# Side-chain replacements in a nanobody against an XRE family transcriptional regulator

Target, an XRE family transcriptional regulator from Eubacteriales: MIELGEKLKALRTENHLRQDQVARLVNVEKSSISMYETGMRQPSYTTLVRLADVFNVTTDYLLGRKNSSPLDLSGLTAAEAEMINQLVASMTDKNRKLEELKR

Starting nanobody (VHH): QVQLQESGGGLVQPGGSLRLSCAASGFTFSEANMRWYRQAPGEEREFVAFIFKDGSAPNYADSVKGRFTISRDNGKNTLYLQMNSLKPEDTAVYFCVAQERYRPNSWGQGTQVTVSS

Predicted structure:
């Protein structure tokens, strides 16, 4: 995946890290980081998760999935998070019904 | 507005110890990975240490490994760097850096550490 490799290089460079430093953070060989960045090898599932954790992004972000701008609820209480989830569901349901009416 | 305030720097003799602190506010500290960087005059910024948001898996640059210890207290919104066996080459401005999800890194103002022979 060229998009994954480009994102990894950008994230590493933004954080002033060498490839060997990233490799240590995710417990792989330095050559593996080089191969991920050039697209010559894809990281395993577990390595992908570790890369996401090191750079504090989601795996969806690393994979370039659209509609992967998740609302960060981690700073909310459980009650607050539930209220936000209900609001999102209500708005989503309303939008779905409006689309059905346009048929 | 993210605020990172380093403290604990100063002048110390070779072989001495210092403990740096970084007080954080304006963001959810427990959701950010934290790092220490340093910069000597005329040099590029250098990675020193990393710690995950939950306090796990501390990691260090080779030049400080075994001498420096990164830690965090999420209850006090504070990042620490214990620096032992200090050498003249450790002389630099030390920066606390916060890496929040989907945001550019936030940098503190820095605290000067001087190790004089």
């Amino acid at each position: 995946m060229i998009e994954l490799g480009e994102k990894l290089k950008a994230l590493r460079t933004e954080n002033h890290l060498r490839q060997d430093q990233v490799a240590r953070l995710v417990n792989v060989e330095k050559s593996s980081i080089s191969m991920y960045e050039t697209g010559m090898r894809q990281p395993s599932y577990t390595t992908l998760v570790r890369l996401a954790d090191v750079f504090n992004v989601t795996t969806d972000y690393l994979l370039g999935r659209k509609n992967s701008s998740p609302l960060d609820l981690s700073g909310l209480t459980a009650a607050e998070a539930e209220m936000i989830n209900q609001l999102v569901a209500s708005m989503t349901d309303k939008n779905r019904k409006l689309e059905e009416l346009k048929r | 507005q993210v605020q990172l305030q380093e403290s604990g720097g100063g002048l110390v003799q070779p072989g001495g110890s210092l403990r740096l602190s970084c007080a954080a506010s304006g963001f959810t500290f427990s959701e950010a990975n934290m790092r220490w960087y340093r910069q000597a005059p005329g040099e590029e910024r250098e990675f020193v240490a990393f710690i995950f948001k939950d306090g796990s898996a501390p990691n260090y640059a080779d030049s400080v490994k075994g001498r420096f210890t990164i830690s965090r207290d999420n209850g006090k919104n504070t990042l620490y760097l214990q620096m032992n066996s200090l050498k003249p080459e450790d002389t630099a401005v030390y920066f606390c850096v916060a890496q929040e999800r989907y945001r550019p890194n936030s940098w503190g103002q820095g605290t000067q550490v001087t190790v004089s022979s």

The site combined helical target residues, including N15, R24, L25 and D53 to F55, with the loop residues H16, L17 and N56. The nanobody approached it with all three CDRs and part of its framework. Numbering runs sequentially along each chain rather than by an antibody scheme. Every structure and binding effect here was computed, not measured.

## N33->H

Replacing N33 in CDR1 with histidine reduced predicted binding. The asparagine had hydrogen-bonded to the backbone of target D53 and V54, whereas the histidine design could not be placed reliably. A ring may fit poorly so close to the target's main chain. N33 stayed.

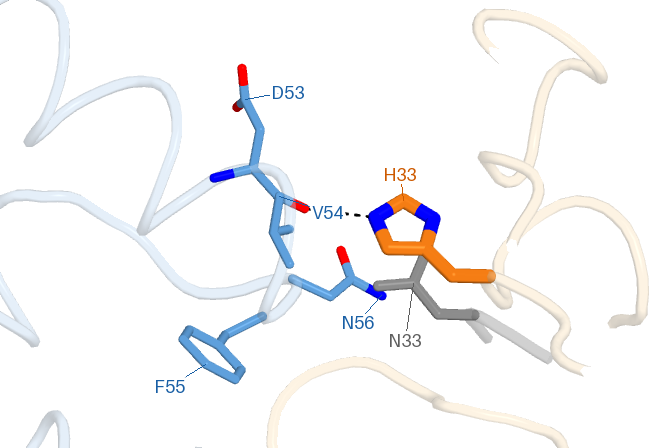
N33->H near target D53 to N56, with the old side chain gray, the new one orange and target residues blue. The close-ups each come from a single predicted structure, whose polar contacts are dashed; the text follows the consensus of the predictions, so the two can differ.

## Y102->L

Predicted affinity was higher with Y102->L in CDR3. The tyrosine had rested against target P70. Leucine instead lay against target V57 and Y61 and formed a main-chain hydrogen bond with the backbone of target N56, which binder N33 now also touched. The smaller hydrophobic side chain probably let CDR3 settle along the target loop. This became the working design.

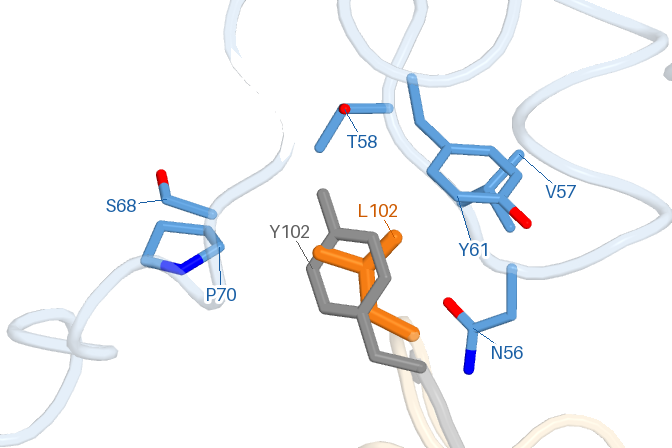
Y102->L with target N56, V57, Y61 and P70.

## N105->L

N105->L, also in CDR3, improved predicted binding. A hydrogen bond to target N15 gave way to packing against the same residue, and binder N33 lost its new contact with target N56. An exposed hydrogen bond competes with water, so covering N15 may have been worth more. The replacement was carried forward.

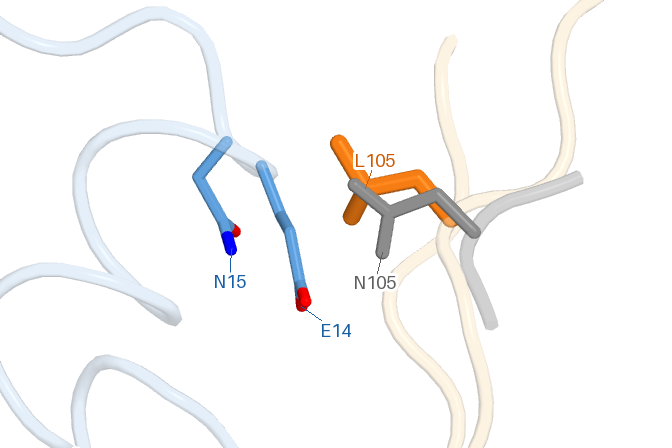
N105->L beside target E14 and N15.

## Q99->N

Shortening CDR3 residue 99 by one methylene, Q99->N, raised predicted affinity. Glutamine had leaned on target F55 and N56. Asparagine traded that packing for a hydrogen bond to the F55 backbone, while its own backbone stayed bonded to N56. The shorter reach seemed to position the amide well, and N99 joined L102 and L105 in the working design.

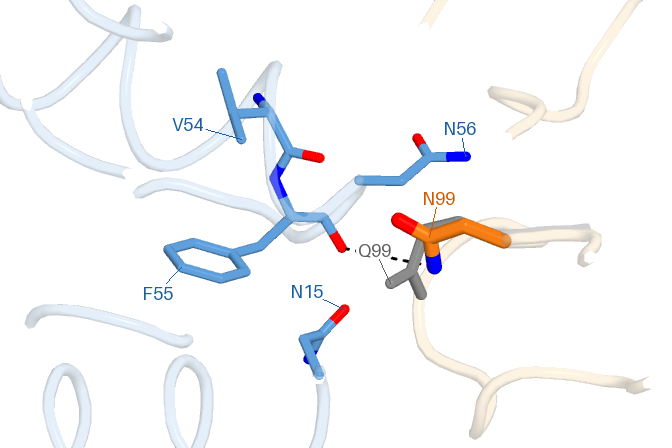
Q99->N among target N15, V54, F55 and N56.

## F52->I

With F52->I in CDR2, predicted binding was sharply reduced. Phenylalanine had covered target D53 and V54, but isoleucine found no lasting contact. The hydrogen bonds from binder N33 and N99 to the backbones of target V54 and F55, respectively, also disappeared, suggesting that the ring supported these neighbors. F52 was retained.

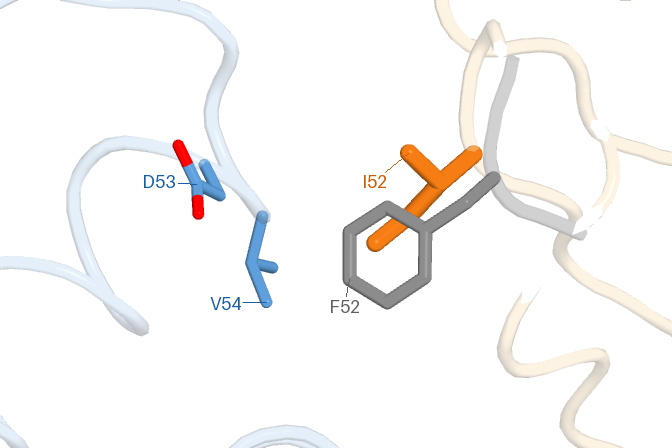
F52->I next to target D53 and V54.

## N99->Y

The N99->Y design had far lower predicted affinity and was dropped. Asparagine's hydrogen bonds with target F55 and N56 gave way to a complex with no dependable arrangement. Tyrosine was plausibly too bulky for this spot.

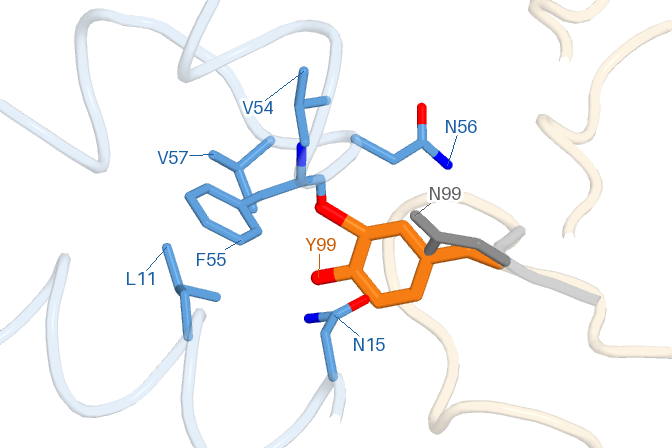
N99->Y with target L11, N15 and V54 to V57.

## F52->L

Leucine in place of F52 lowered predicted affinity. It still reached target D53 but lost V54, so it apparently replaced only part of the ring's flat surface. The working design kept phenylalanine.

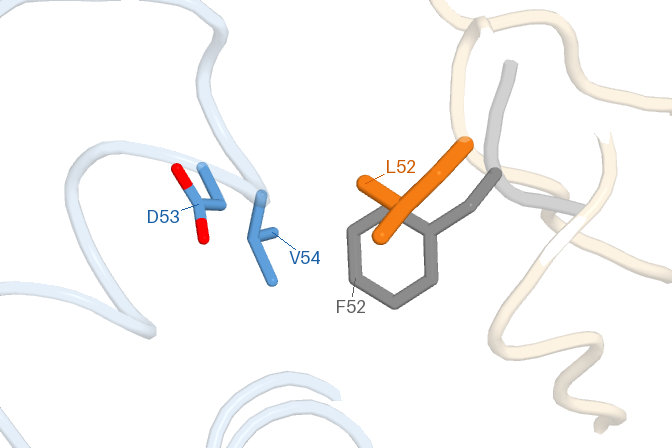
F52->L beside target D53 and V54.

## N59->L

Predicted binding was greatly reduced by N59->L in CDR2. Both side chains touched target L25, so the contacts did not explain the loss. N59 remained.

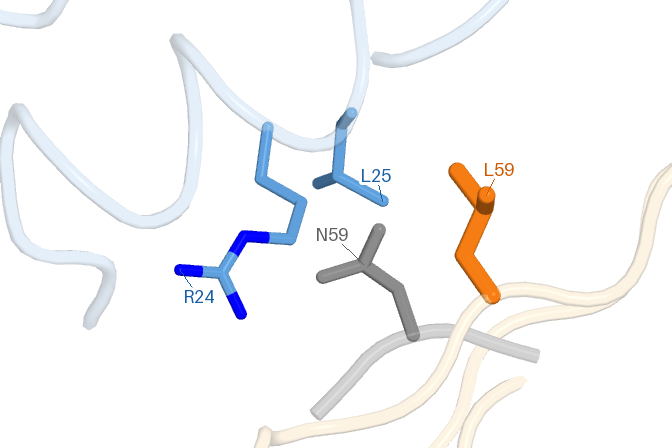
N59->L near target R24 and L25.

## L102->S

L102->S left predicted binding essentially unchanged. Serine kept the main-chain bond with target N56 but gave up V57 and Y61, and binder N33 lost its bond to target V54. The earlier gain here may therefore have owed more to backbone pairing, or to removing tyrosine, than to leucine's packing. The working design kept L102.

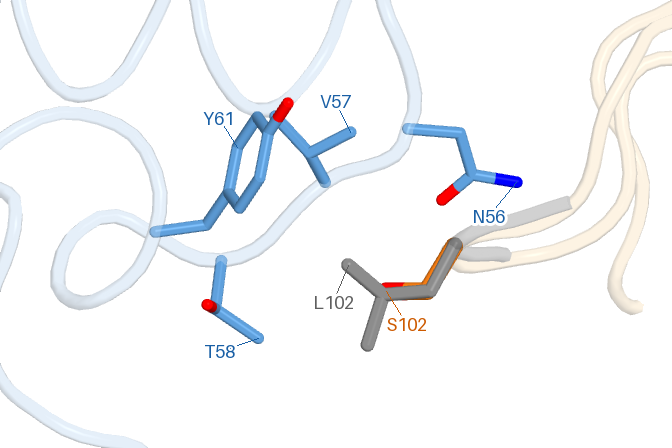
L102->S with target N56, V57, T58 and Y61.

## N59->I

Isoleucine at binder position 59 gave much lower predicted affinity and was set aside. It touched target R24 as well as L25, yet binder N99 lost its bond to the target F55 backbone. A branched hydrophobic residue may have shifted the interface, and the added contact did not compensate.

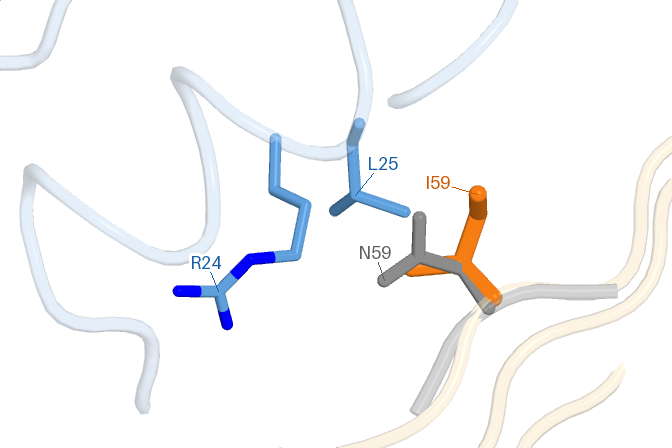
N59->I alongside target R24 and L25.

## R35->N

Predicted affinity fell steeply with R35->N in CDR1. Arginine had spanned two parts of the target, lying against and hydrogen-bonding to N15 while also bonding to the V54 backbone. Asparagine, presumably too short, held on to neither. R35 stayed.

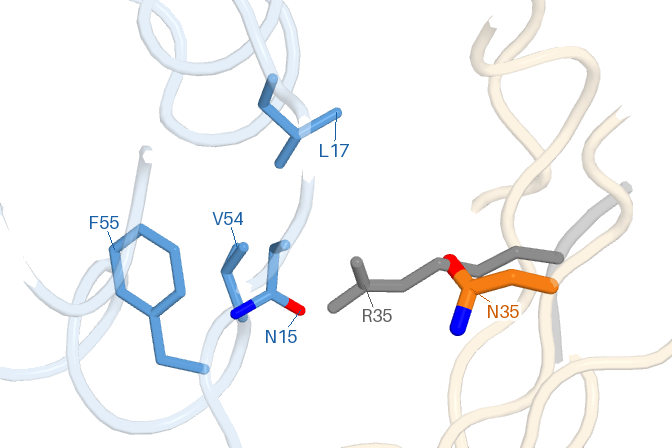
R35->N with target N15, L17, V54 and F55.

## R101->L

R101->L in CDR3 made no appreciable difference to predicted binding. Arginine had only grazed target N56 and T58, while leucine settled against N56 and V57. However, hydrogen bonds from binder E31, N33 and N99 to target N56, V54 and F55, respectively, were lost. Gains and losses may have cancelled, and R101 was kept.

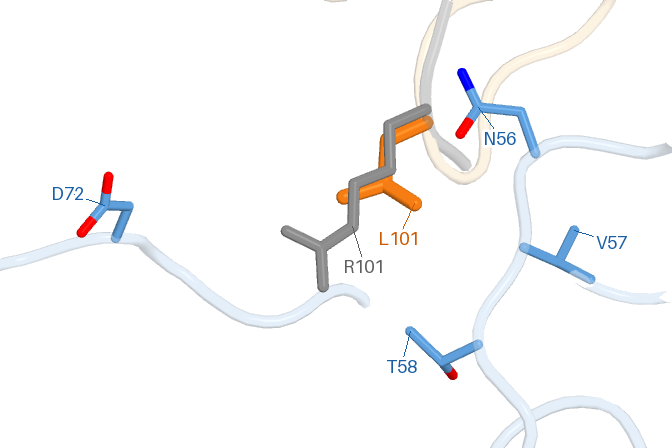
R101->L near target N56, V57, T58 and D72.

## R101->T

Threonine in place of R101 reduced predicted binding. A glancing contact became a hydrogen bond to target N56, but binder N99 no longer bonded to the target F55 backbone. This looked like an unfavorable exchange, and it was not adopted.

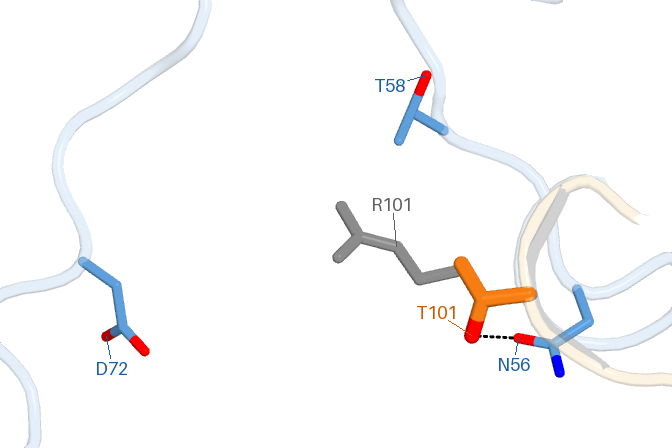
R101->T with target N56, T58 and D72.

## L105->N

Restoring the original residue through L105->N lowered predicted affinity. The hydrogen bond to target N15 returned in place of leucine's packing. The preference for leucine thus held with N99 present too, and L105 remained.

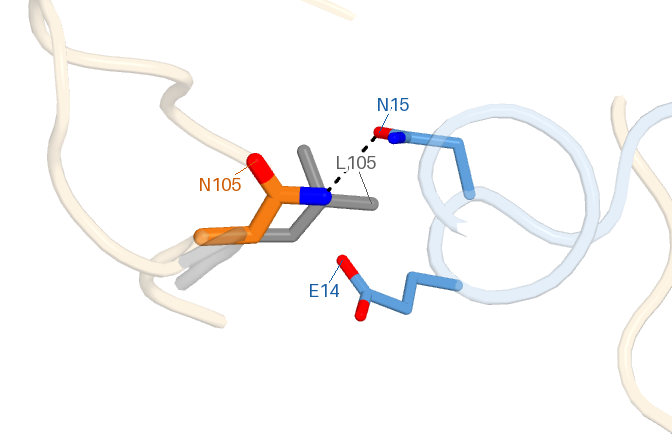
L105->N next to target E14 and N15.

## N33->Y

N33->Y strongly reduced predicted binding and was discarded. Where asparagine had bonded to the backbone of target D53 and V54, tyrosine yielded no trustworthy model of the complex. As with histidine, crowding by a ring was a reasonable guess.

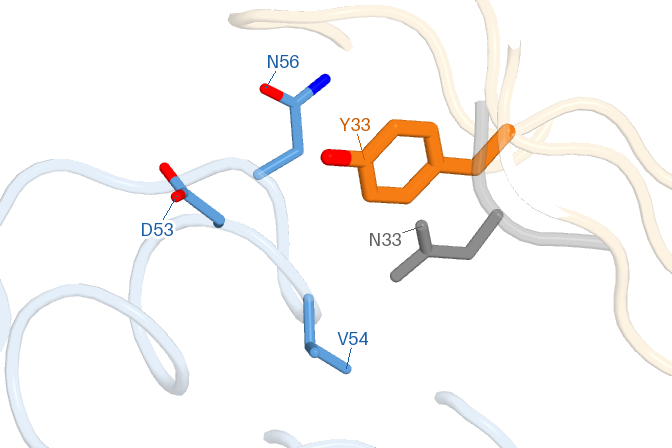
N33->Y beside target D53, V54 and N56.

## N99->T

Predicted affinity was far lower after N99->T. The binding geometry became uncertain, so no counterpart to asparagine's bonds with target F55 and N56 could be identified. Since threonine is small and polar, and glutamine and tyrosine had also fared worse, the position seemed to need an amide at just this reach. N99 was retained.

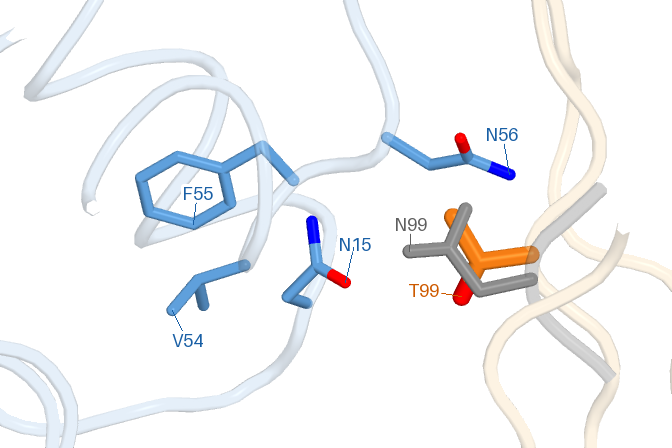
N99->T among target N15, V54, F55 and N56.

## F52->W

Enlarging the ring with F52->W reduced predicted binding. Tryptophan still covered target D53 and V54, but binder E31, N33 and N99 lost their respective bonds to target N56, V54 and F55. The extra bulk may have pushed those partners apart. F52 stayed.

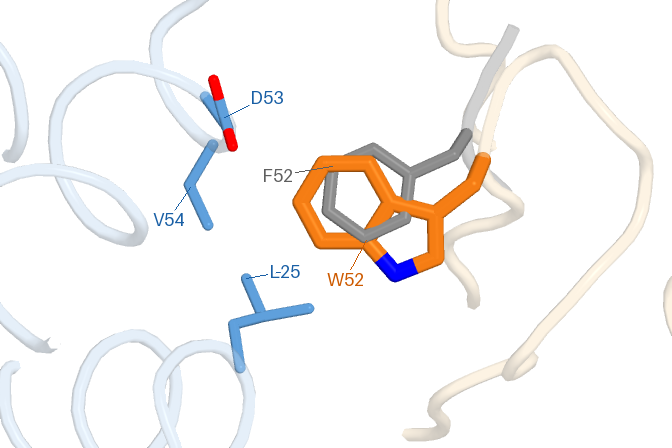
F52->W with target L25, D53 and V54.

## N59->Q

N59->Q gave lower predicted affinity and was not kept. Contact with target L25 persisted, again leaving the cause unclear. The loss was milder than with leucine or isoleucine, which would fit a preference for a short polar side chain.

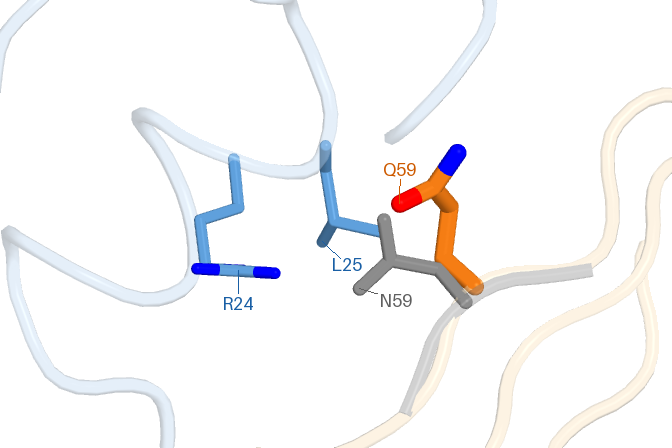
N59->Q near target R24 and L25.

## The final design

The best design carried Y102->L, N105->L and Q99->N, all in CDR3. Its predicted binding was greatly improved over the start, although the modelled interface was only moderately confident.

Final sequence: QVQLQESGGGLVQPGGSLRLSCAASGFTFSEANMRWYRQAPGEEREFVAFIFKDGSAPNYADSVKGRFTISRDNGKNTLYLQMNSLKPEDTAVYFCVANERLRPLSWGQGTQVTVSS

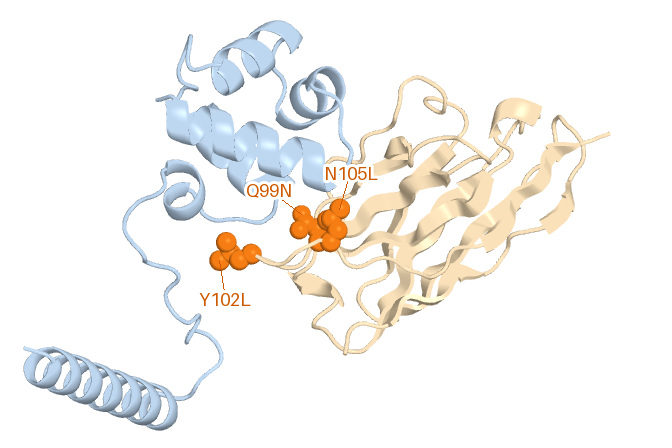
The whole final complex, with the target pale blue, the binder pale orange and the replaced side chains N99, L102 and L105 as orange spheres.

## What this target wanted from a binder

The predictions favored hydrogen bonds to the target backbone from D53 to F55, supplied by short amides at binder positions 33 and 99 and by a long arginine at 35 that also reached target N15. Beside them, phenylalanine suited position 52 best. Leucine was preferred over asparagine at 105, against target N15, and asparagine was preferred at 59, against target L25. At 102, leucine and serine both allowed backbone pairing with target N56. Binder Y37, F47, F50 and W107 added aromatic contacts, and D62 formed a salt bridge with target R24, but none of these was varied.

The predictions disfavored rings at 33, a change of length or shape at 99, shortening R35, aliphatic or larger side chains at 52, and branched hydrophobic ones at 59. New contacts at 59 or 101 brought no predicted gain when they came at the cost of hydrogen bonds to the target backbone.